# Shaping a minibinder against an OmpR/PhoB-type protein

The target was an OmpR/PhoB-type domain-containing protein from Pandoraea. Its site centred on a helical surface where hydrophobic side chains lay among charged ones.

Target sequence: MVIVLLTRSKTLRAVVSVLEQGTGDCRVVDFDDRIELIRYLSLRANADLVVIDADTDAQAIPFLATWRDCHARHDLPILVTGQYLCATVMRDALASGVDDIVAGALSLDELQARAQRCVARRRMHELESTIIEYGGYRFDKANCRCTREGSLIHLTAYEFAMAWLFFSHPGAVLSRPRISEKIWGDEASAREPSALTRHINQLRRKLGLSGGGPVALRAVYASGYRLDGPRDVRH

Starting binder, 82 residues: KKKEEREDVFLIFDAVKRRFKRILRLIRKALRGDGDEEDLKKYKRKLKRAFEFAREYASKFDSDELKDLVDRFERVYRRILR

Predicted complex (target, then binder):
Amino acid sequence: MVIVLLTRSKTLRAVVSVLEQGTGDCRVVDFDDRIELIRYLSLRANADLVVIDADTDAQAIPFLATWRDCHARHDLPILVTGQYLCATVMRDALASGVDDIVAGALSLDELQARAQRCVARRRMHELESTIIEYGGYRFDKANCRCTREGSLIHLTAYEFAMAWLFFSHPGAVLSRPRISEKIWGDEASAREPSALTRHINQLRRKLGLSGGGPVALRAVYASGYRLDGPRDVRH
Amino acid sequence: KKKEEREDVFLIFDAVKRRFKRILRLIRKALRGDGDEEDLKKYKRKLKRAFEFAREYASKFDSDELKDLVDRFERVYRRILR
């Protein structure tokens, strides 16, 4: 589990550091600036949870929520904490659709329980999703079927998993390591670098995602790949 | 290297720009009577949030290109919201 933390509080950092040491499966990346946190999230899509210390930066709440909406990162829960959460901050957090709000001093046990709950709830929601419809494409996860404008497109299991990953995160830059890990799991590091490129190109060809249609799968230099959606409405 | 840093900055902004344009399409559809008034209020709020994000994000960089893009967002945003 990778936790991305926005705070200037030494106390909160200490609590989160103990969680990192105690599980061995938890890694924390911390920031004191919302812009650098956003840049990290946009280019390294390996985060499982964002924790915002509202005592540090309450304006980060709507800012991160807006970023999440614009980049279709609905897999990424946001937890808000702070000792001095006023009514305005509470209302703004609720209106922004954050996953949890923890007022008061955050203990290790509470952080662990709430973090696990936020992540589990988002993962359960993803598992319950069996249909994606986007840009004239329809993916049926239960049957591993893909149609474009109602016409069946035959995909291998790897091709379907890769398409599902991109169509689940339209507009998001997915890093090469994240794509490789999702497709090949723990064996991703043993694969030749060119193997991902070949599978991406096969997928592009089979789905017609090379740029001539309403949906394109684009390489993002030095970063990864992004699914671009239908063109904007004419002015 | 500077090119890569600049491209990263513009990629984040580009996603906001595409979302902004999609919200505008939904607002225009609702104004033609194809939408419900609650949807229109929701879309206007989302448009405001996208503009505010773009303005704040662009303010962290000394880029005439980003400033010009934010100015375009502002003109559209103010026309829609009076």

All structures and binding outcomes described here were computed, not measured.

Initially, binder helix 1 laid I12 against target I38, R39 and S42, while its D8 and R19 formed salt bridges with target R39 and D69. Helix 2 set F53 among target I38, F63, T66 and W67, and paired E56 with target R34. Each variant carried replacements in the binder and was compared with the template, the best design so far, which changed only when a variant bettered it.

## The hydrophobic patch and its rim

Per the model, R49G+F53Y probably lowered affinity. Binder R49 had grazed target P62 and T66, and F53 had occupied the hydrophobic patch. No reliable pose emerged to explain the loss, though glycine can destabilize a helix and tyrosine's hydroxyl is costly to bury.

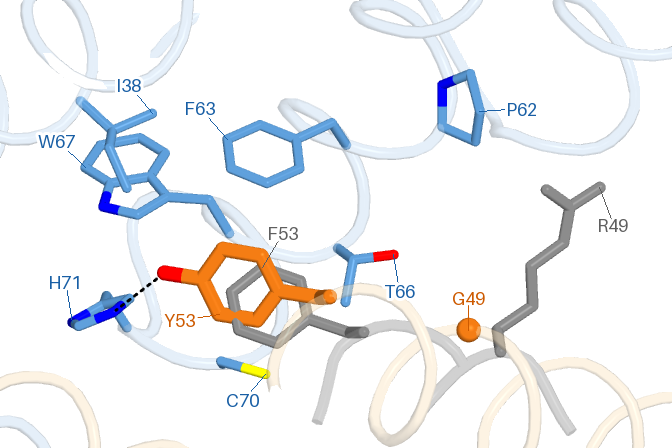
R49G and F53Y near target P62, F63 and W67, with old side chains gray, new ones orange and target residues blue. Each close-up shows one of several predicted models, with close polar atoms joined by dashes; the description keeps to bonds found in a majority of the models.

E7M+K60R, compared with the template, was predicted to enhance affinity, and both replacements were kept. Binder R60 retained lysine's packing against target I35 and added a salt bridge to target D33, despite the nearby positive charge of target R34. Binder M7 only brushed target Y221, making the bridge the likelier contributor.

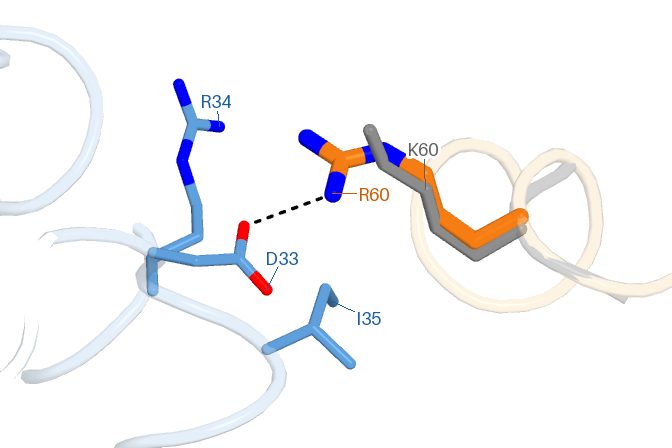
K60R beside target D33, R34 and I35.

D8F+F53L greatly weakened predicted binding. Binder F8 exchanged a salt bridge for packing against target I38, R39 and S42, while the smaller L53 lost target I38 and W67. The pose shifted and binder I12 lost its contacts, so neither replacement could be blamed alone.

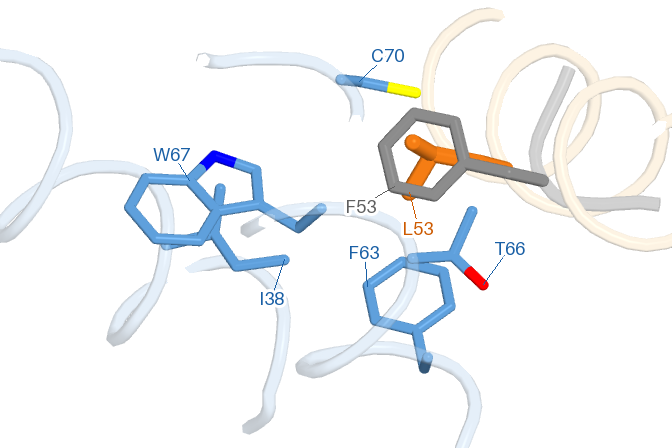
F53L among target I38, F63, T66 and W67.

The E5R+Y57V variant was a stronger binder in the model and became the template. Binder position 5 lost a backbone hydrogen bond to target R39, and position 57 moved from target I35 and I38 to F63. Binder R18 also gained a hydrogen bond to the backbone of target G171. Either new contact might have helped.

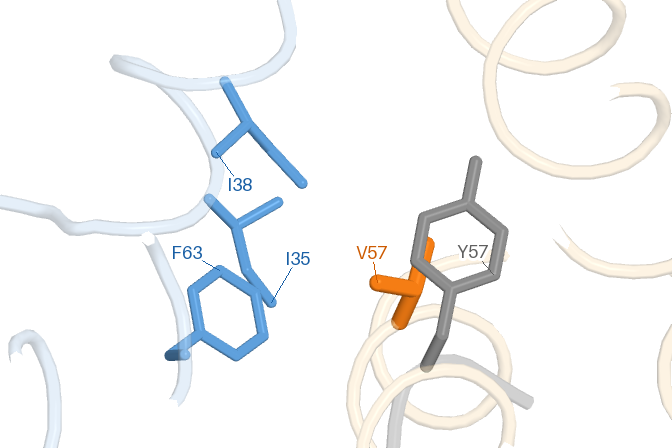
Y57V near target I35, I38 and F63.

In the D14G+A50S variant, the binder's computed hold was weaker. Binder G14 lost a faint contact with target V173, while S50, like alanine, skimmed target T66. Binder I12 and V16 lost some packing, perhaps because glycine loosened helix 1.

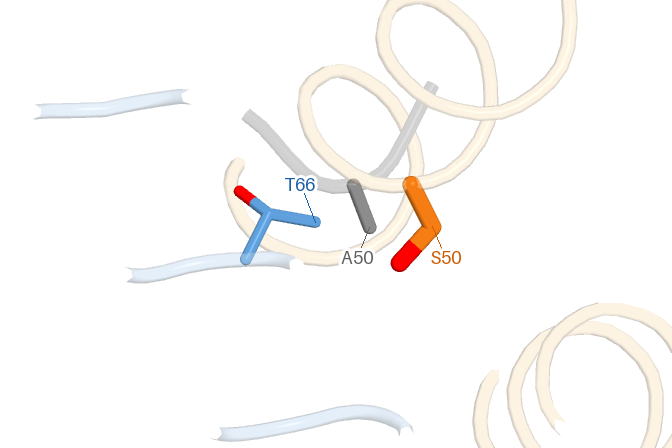
A50S beside target T66.

Per the model, A50E+F53L probably lowered affinity sharply. There was no trustworthy pose, but placing a charge near target T66 while removing the neighbouring binder ring plausibly spoiled the hydrophobic fit.

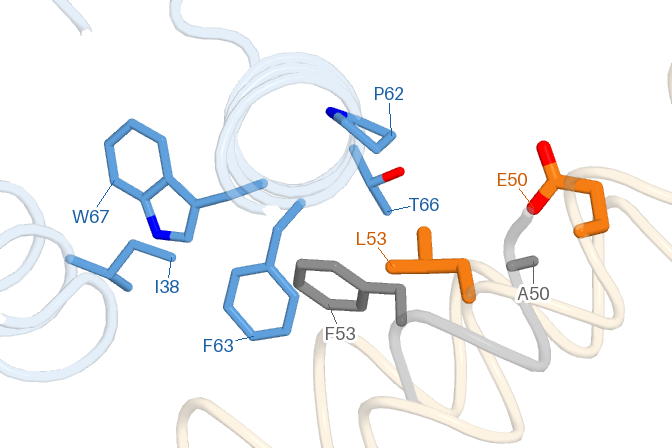
A50E and F53L near target F63, T66 and W67.

## Helix 2 and the neighbouring target arginine

F10N+E56T was predicted to reduce affinity greatly. Binder N10 lost the ring's packing against target V220 and S223. Binder T56 still touched target F63 but, being neutral, could not form the salt bridge to target R34, and the pose shifted.

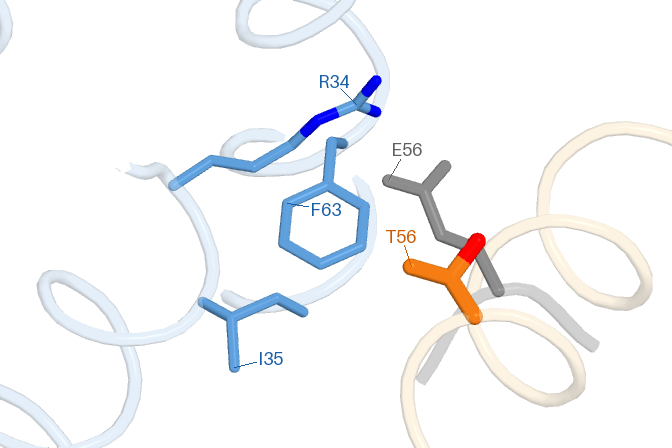
E56T near target R34, I35 and F63.

R6Y+F53Y weakened modelled binding. Binder position 6 made no lasting contact either way. Binder Y53 kept phenylalanine's partners and added target C70, but binder I12 and V16 lost packing, suggesting that the patch accommodated an extra hydroxyl poorly.

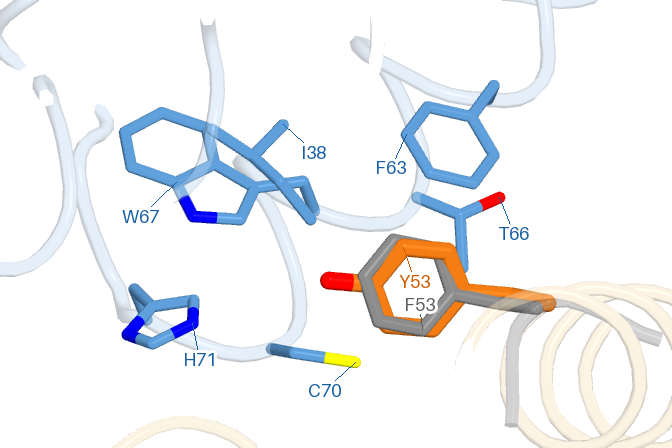
F53Y among target I38, F63, W67 and C70.

The F53R+E56K variant, set against the template, was a far weaker binder by prediction. No dependable pose resulted. Presumably binder R53 brought charge into the hydrophobic patch, while K56 repelled target R34, which glutamate had attracted.

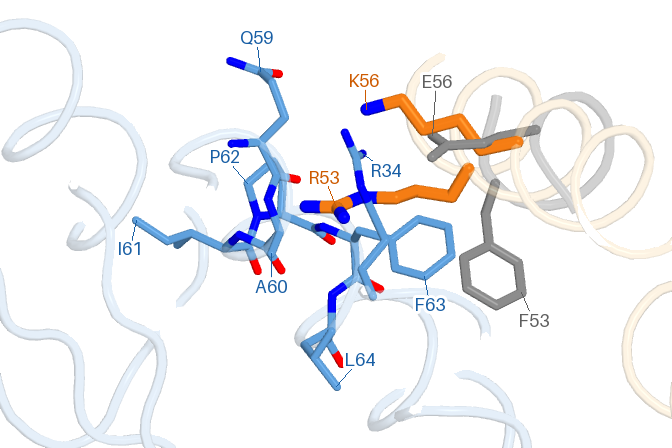
F53R and E56K, laid onto the earlier pose, near target R34, P62 and F63.

In the V16K+E56L variant, the expected hold was much weaker. The pose was again uncertain, but leucine could not pair with target R34, and lysine put a charge where binder V16 had touched target C70.

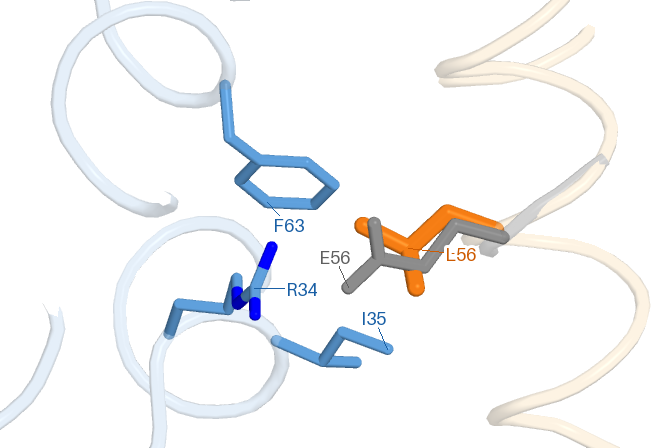
E56L, laid onto the earlier pose, near target R34, I35 and F63.

## Along helix 1

Per the model, D8F+R19K probably boosted affinity greatly, and this became the template. Binder F8 gave up the salt bridge to target R39 and spread its ring across target I38, R39 and S42; an arginine's long hydrocarbon stem can serve as a packing surface. Binder K19 preserved the bridge to target D69. The earlier loss with D8F+F53L therefore likely reflected F53L.

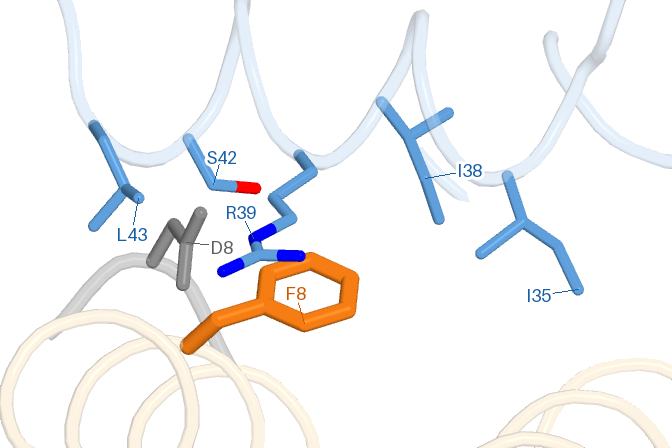
D8F against target I38, R39 and S42.

F10N+K19R was predicted to roughly preserve affinity. Binder N10 lost packing against target V220, while R19 bridged to target D69 as lysine had. Restoring arginine at no evident cost pointed to F8 as the source of the preceding gain.

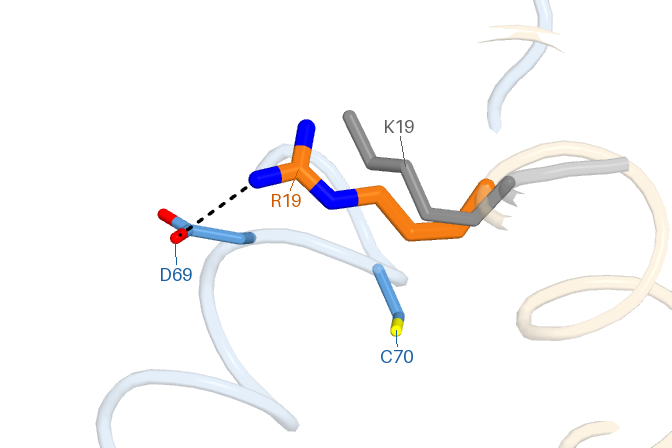
K19R beside target D69 and C70.

R18K+F61H weakened computed binding. Binder K18 kept the hydrogen bond to target G171, but the more polar H61 only grazed target I35, where phenylalanine had packed. Binder R60 also lost a bridge to target E36, so the damage seemed to lie around helix 2.

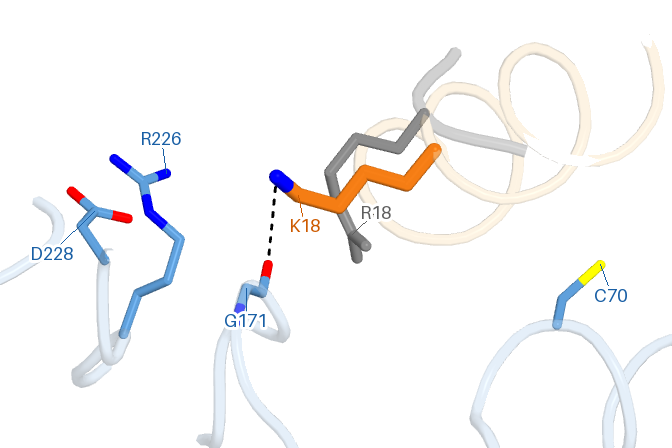
R18K near target G171, R226 and D228.

The K1G+F10N variant was an approximately equivalent binder in the model, so the template stayed. Binder position 1 brushed target R39 either way, and N10 again let go of target V220. That tolerance implicated E56T in the earlier F10N+E56T loss.

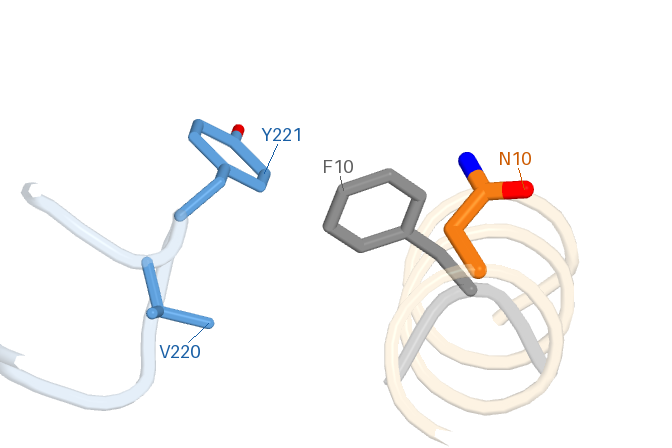
F10N near target V220 and Y221.

In the F8I+R22M variant, the predicted hold was weaker. Binder I8 touched target R39, S42 and L43 but no longer I38, and the pose shifted. Binder position 22 lost only a glancing contact with target R231, so isoleucine's shorter reach was the likelier cause.

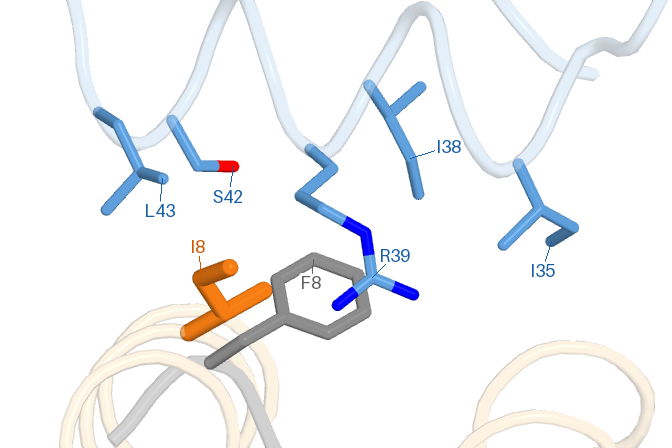
F8I near target I38, R39, S42 and L43.

## Charged partners across the site

Per the model, K1L+E56D probably lowered affinity steeply. Binder K1 had scarcely met the target. Binder D56 kept the bridge to target R34 but lost target I35, while binder R60 lost target E36 and approached the like-charged target R34. Side-chain length apparently mattered alongside charge.

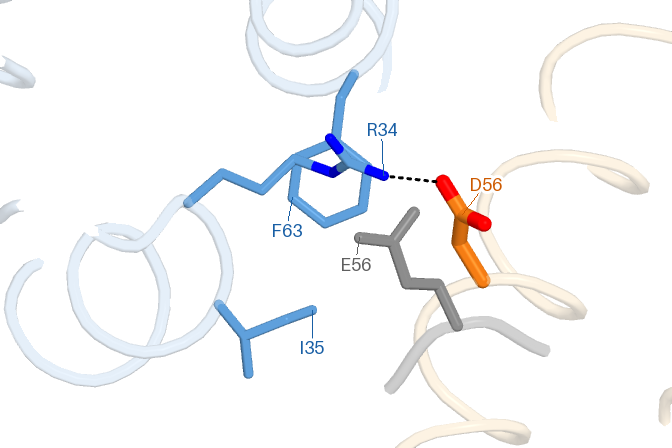
E56D near target R34, I35 and F63.

R18Y+K19Q was predicted to leave affinity about the same and was not kept. Binder Y18 packed against target G171 and D228 and hydrogen-bonded to the backbone of target G229. Binder Q19 lost the bridge to target D69, but binder K46 took it up, possibly compensating.

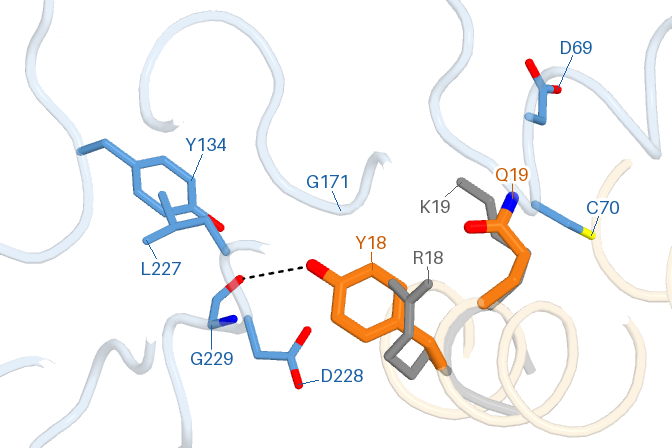
R18Y and K19Q near target D69, C70, G171 and G229.

F8L+L11R severely weakened modelled binding. Binder L8 held only target R39, losing I38 and S42, and binder R11 traded packing against target S42 for a hydrogen bond to its backbone. That polar contact seemingly could not repay the lost packing.

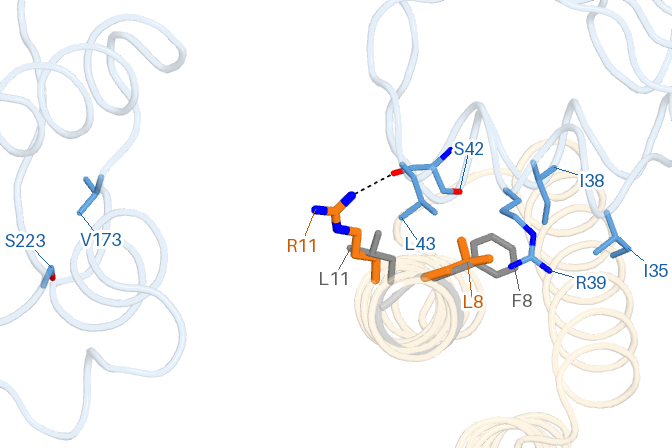
F8L and L11R near target I38, R39 and S42.

## The whole interface

The best design carried E5R+E7M+D8F+R19K+Y57V+K60R and was predicted to bind far better than the start, with a confidently modelled interface.

Final sequence: KKKERRMFVFLIFDAVKRKFKRILRLIRKALRGDGDEEDLKKYKRKLKRAFEFAREVASRFDSDELKDLVDRFERVYRRILR

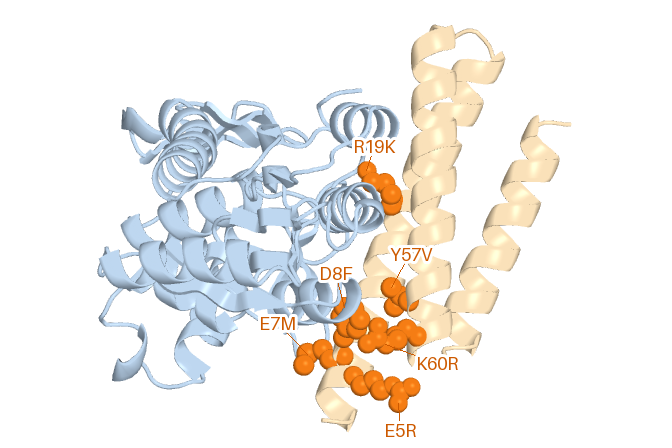
The final complex, with the target pale blue, the binder pale orange and side chains that differ from the start as orange spheres.

The predictions favored phenylalanine at binder position 8, across target I38, R39 and S42, and at position 53, among target I38, F63, T66 and W67. They also favored glutamate at 56, long enough to pair with target R34 while touching target I35 and F63. With less certainty, they supported binder R60 near target D33 and E36, and binder F61 against target I35. Binder positions 10, 18 and 19 were more forgiving.

Since replacements came in pairs, individual roles remained inferences. On that footing, the predictions argued against aliphatic substitutes for binder F8, smaller or more polar substitutes for F53, and shortening, neutralizing or reversing the charge of E56. Variants that put glycine within a binder helix or a polar side chain at position 50 also fared poorly.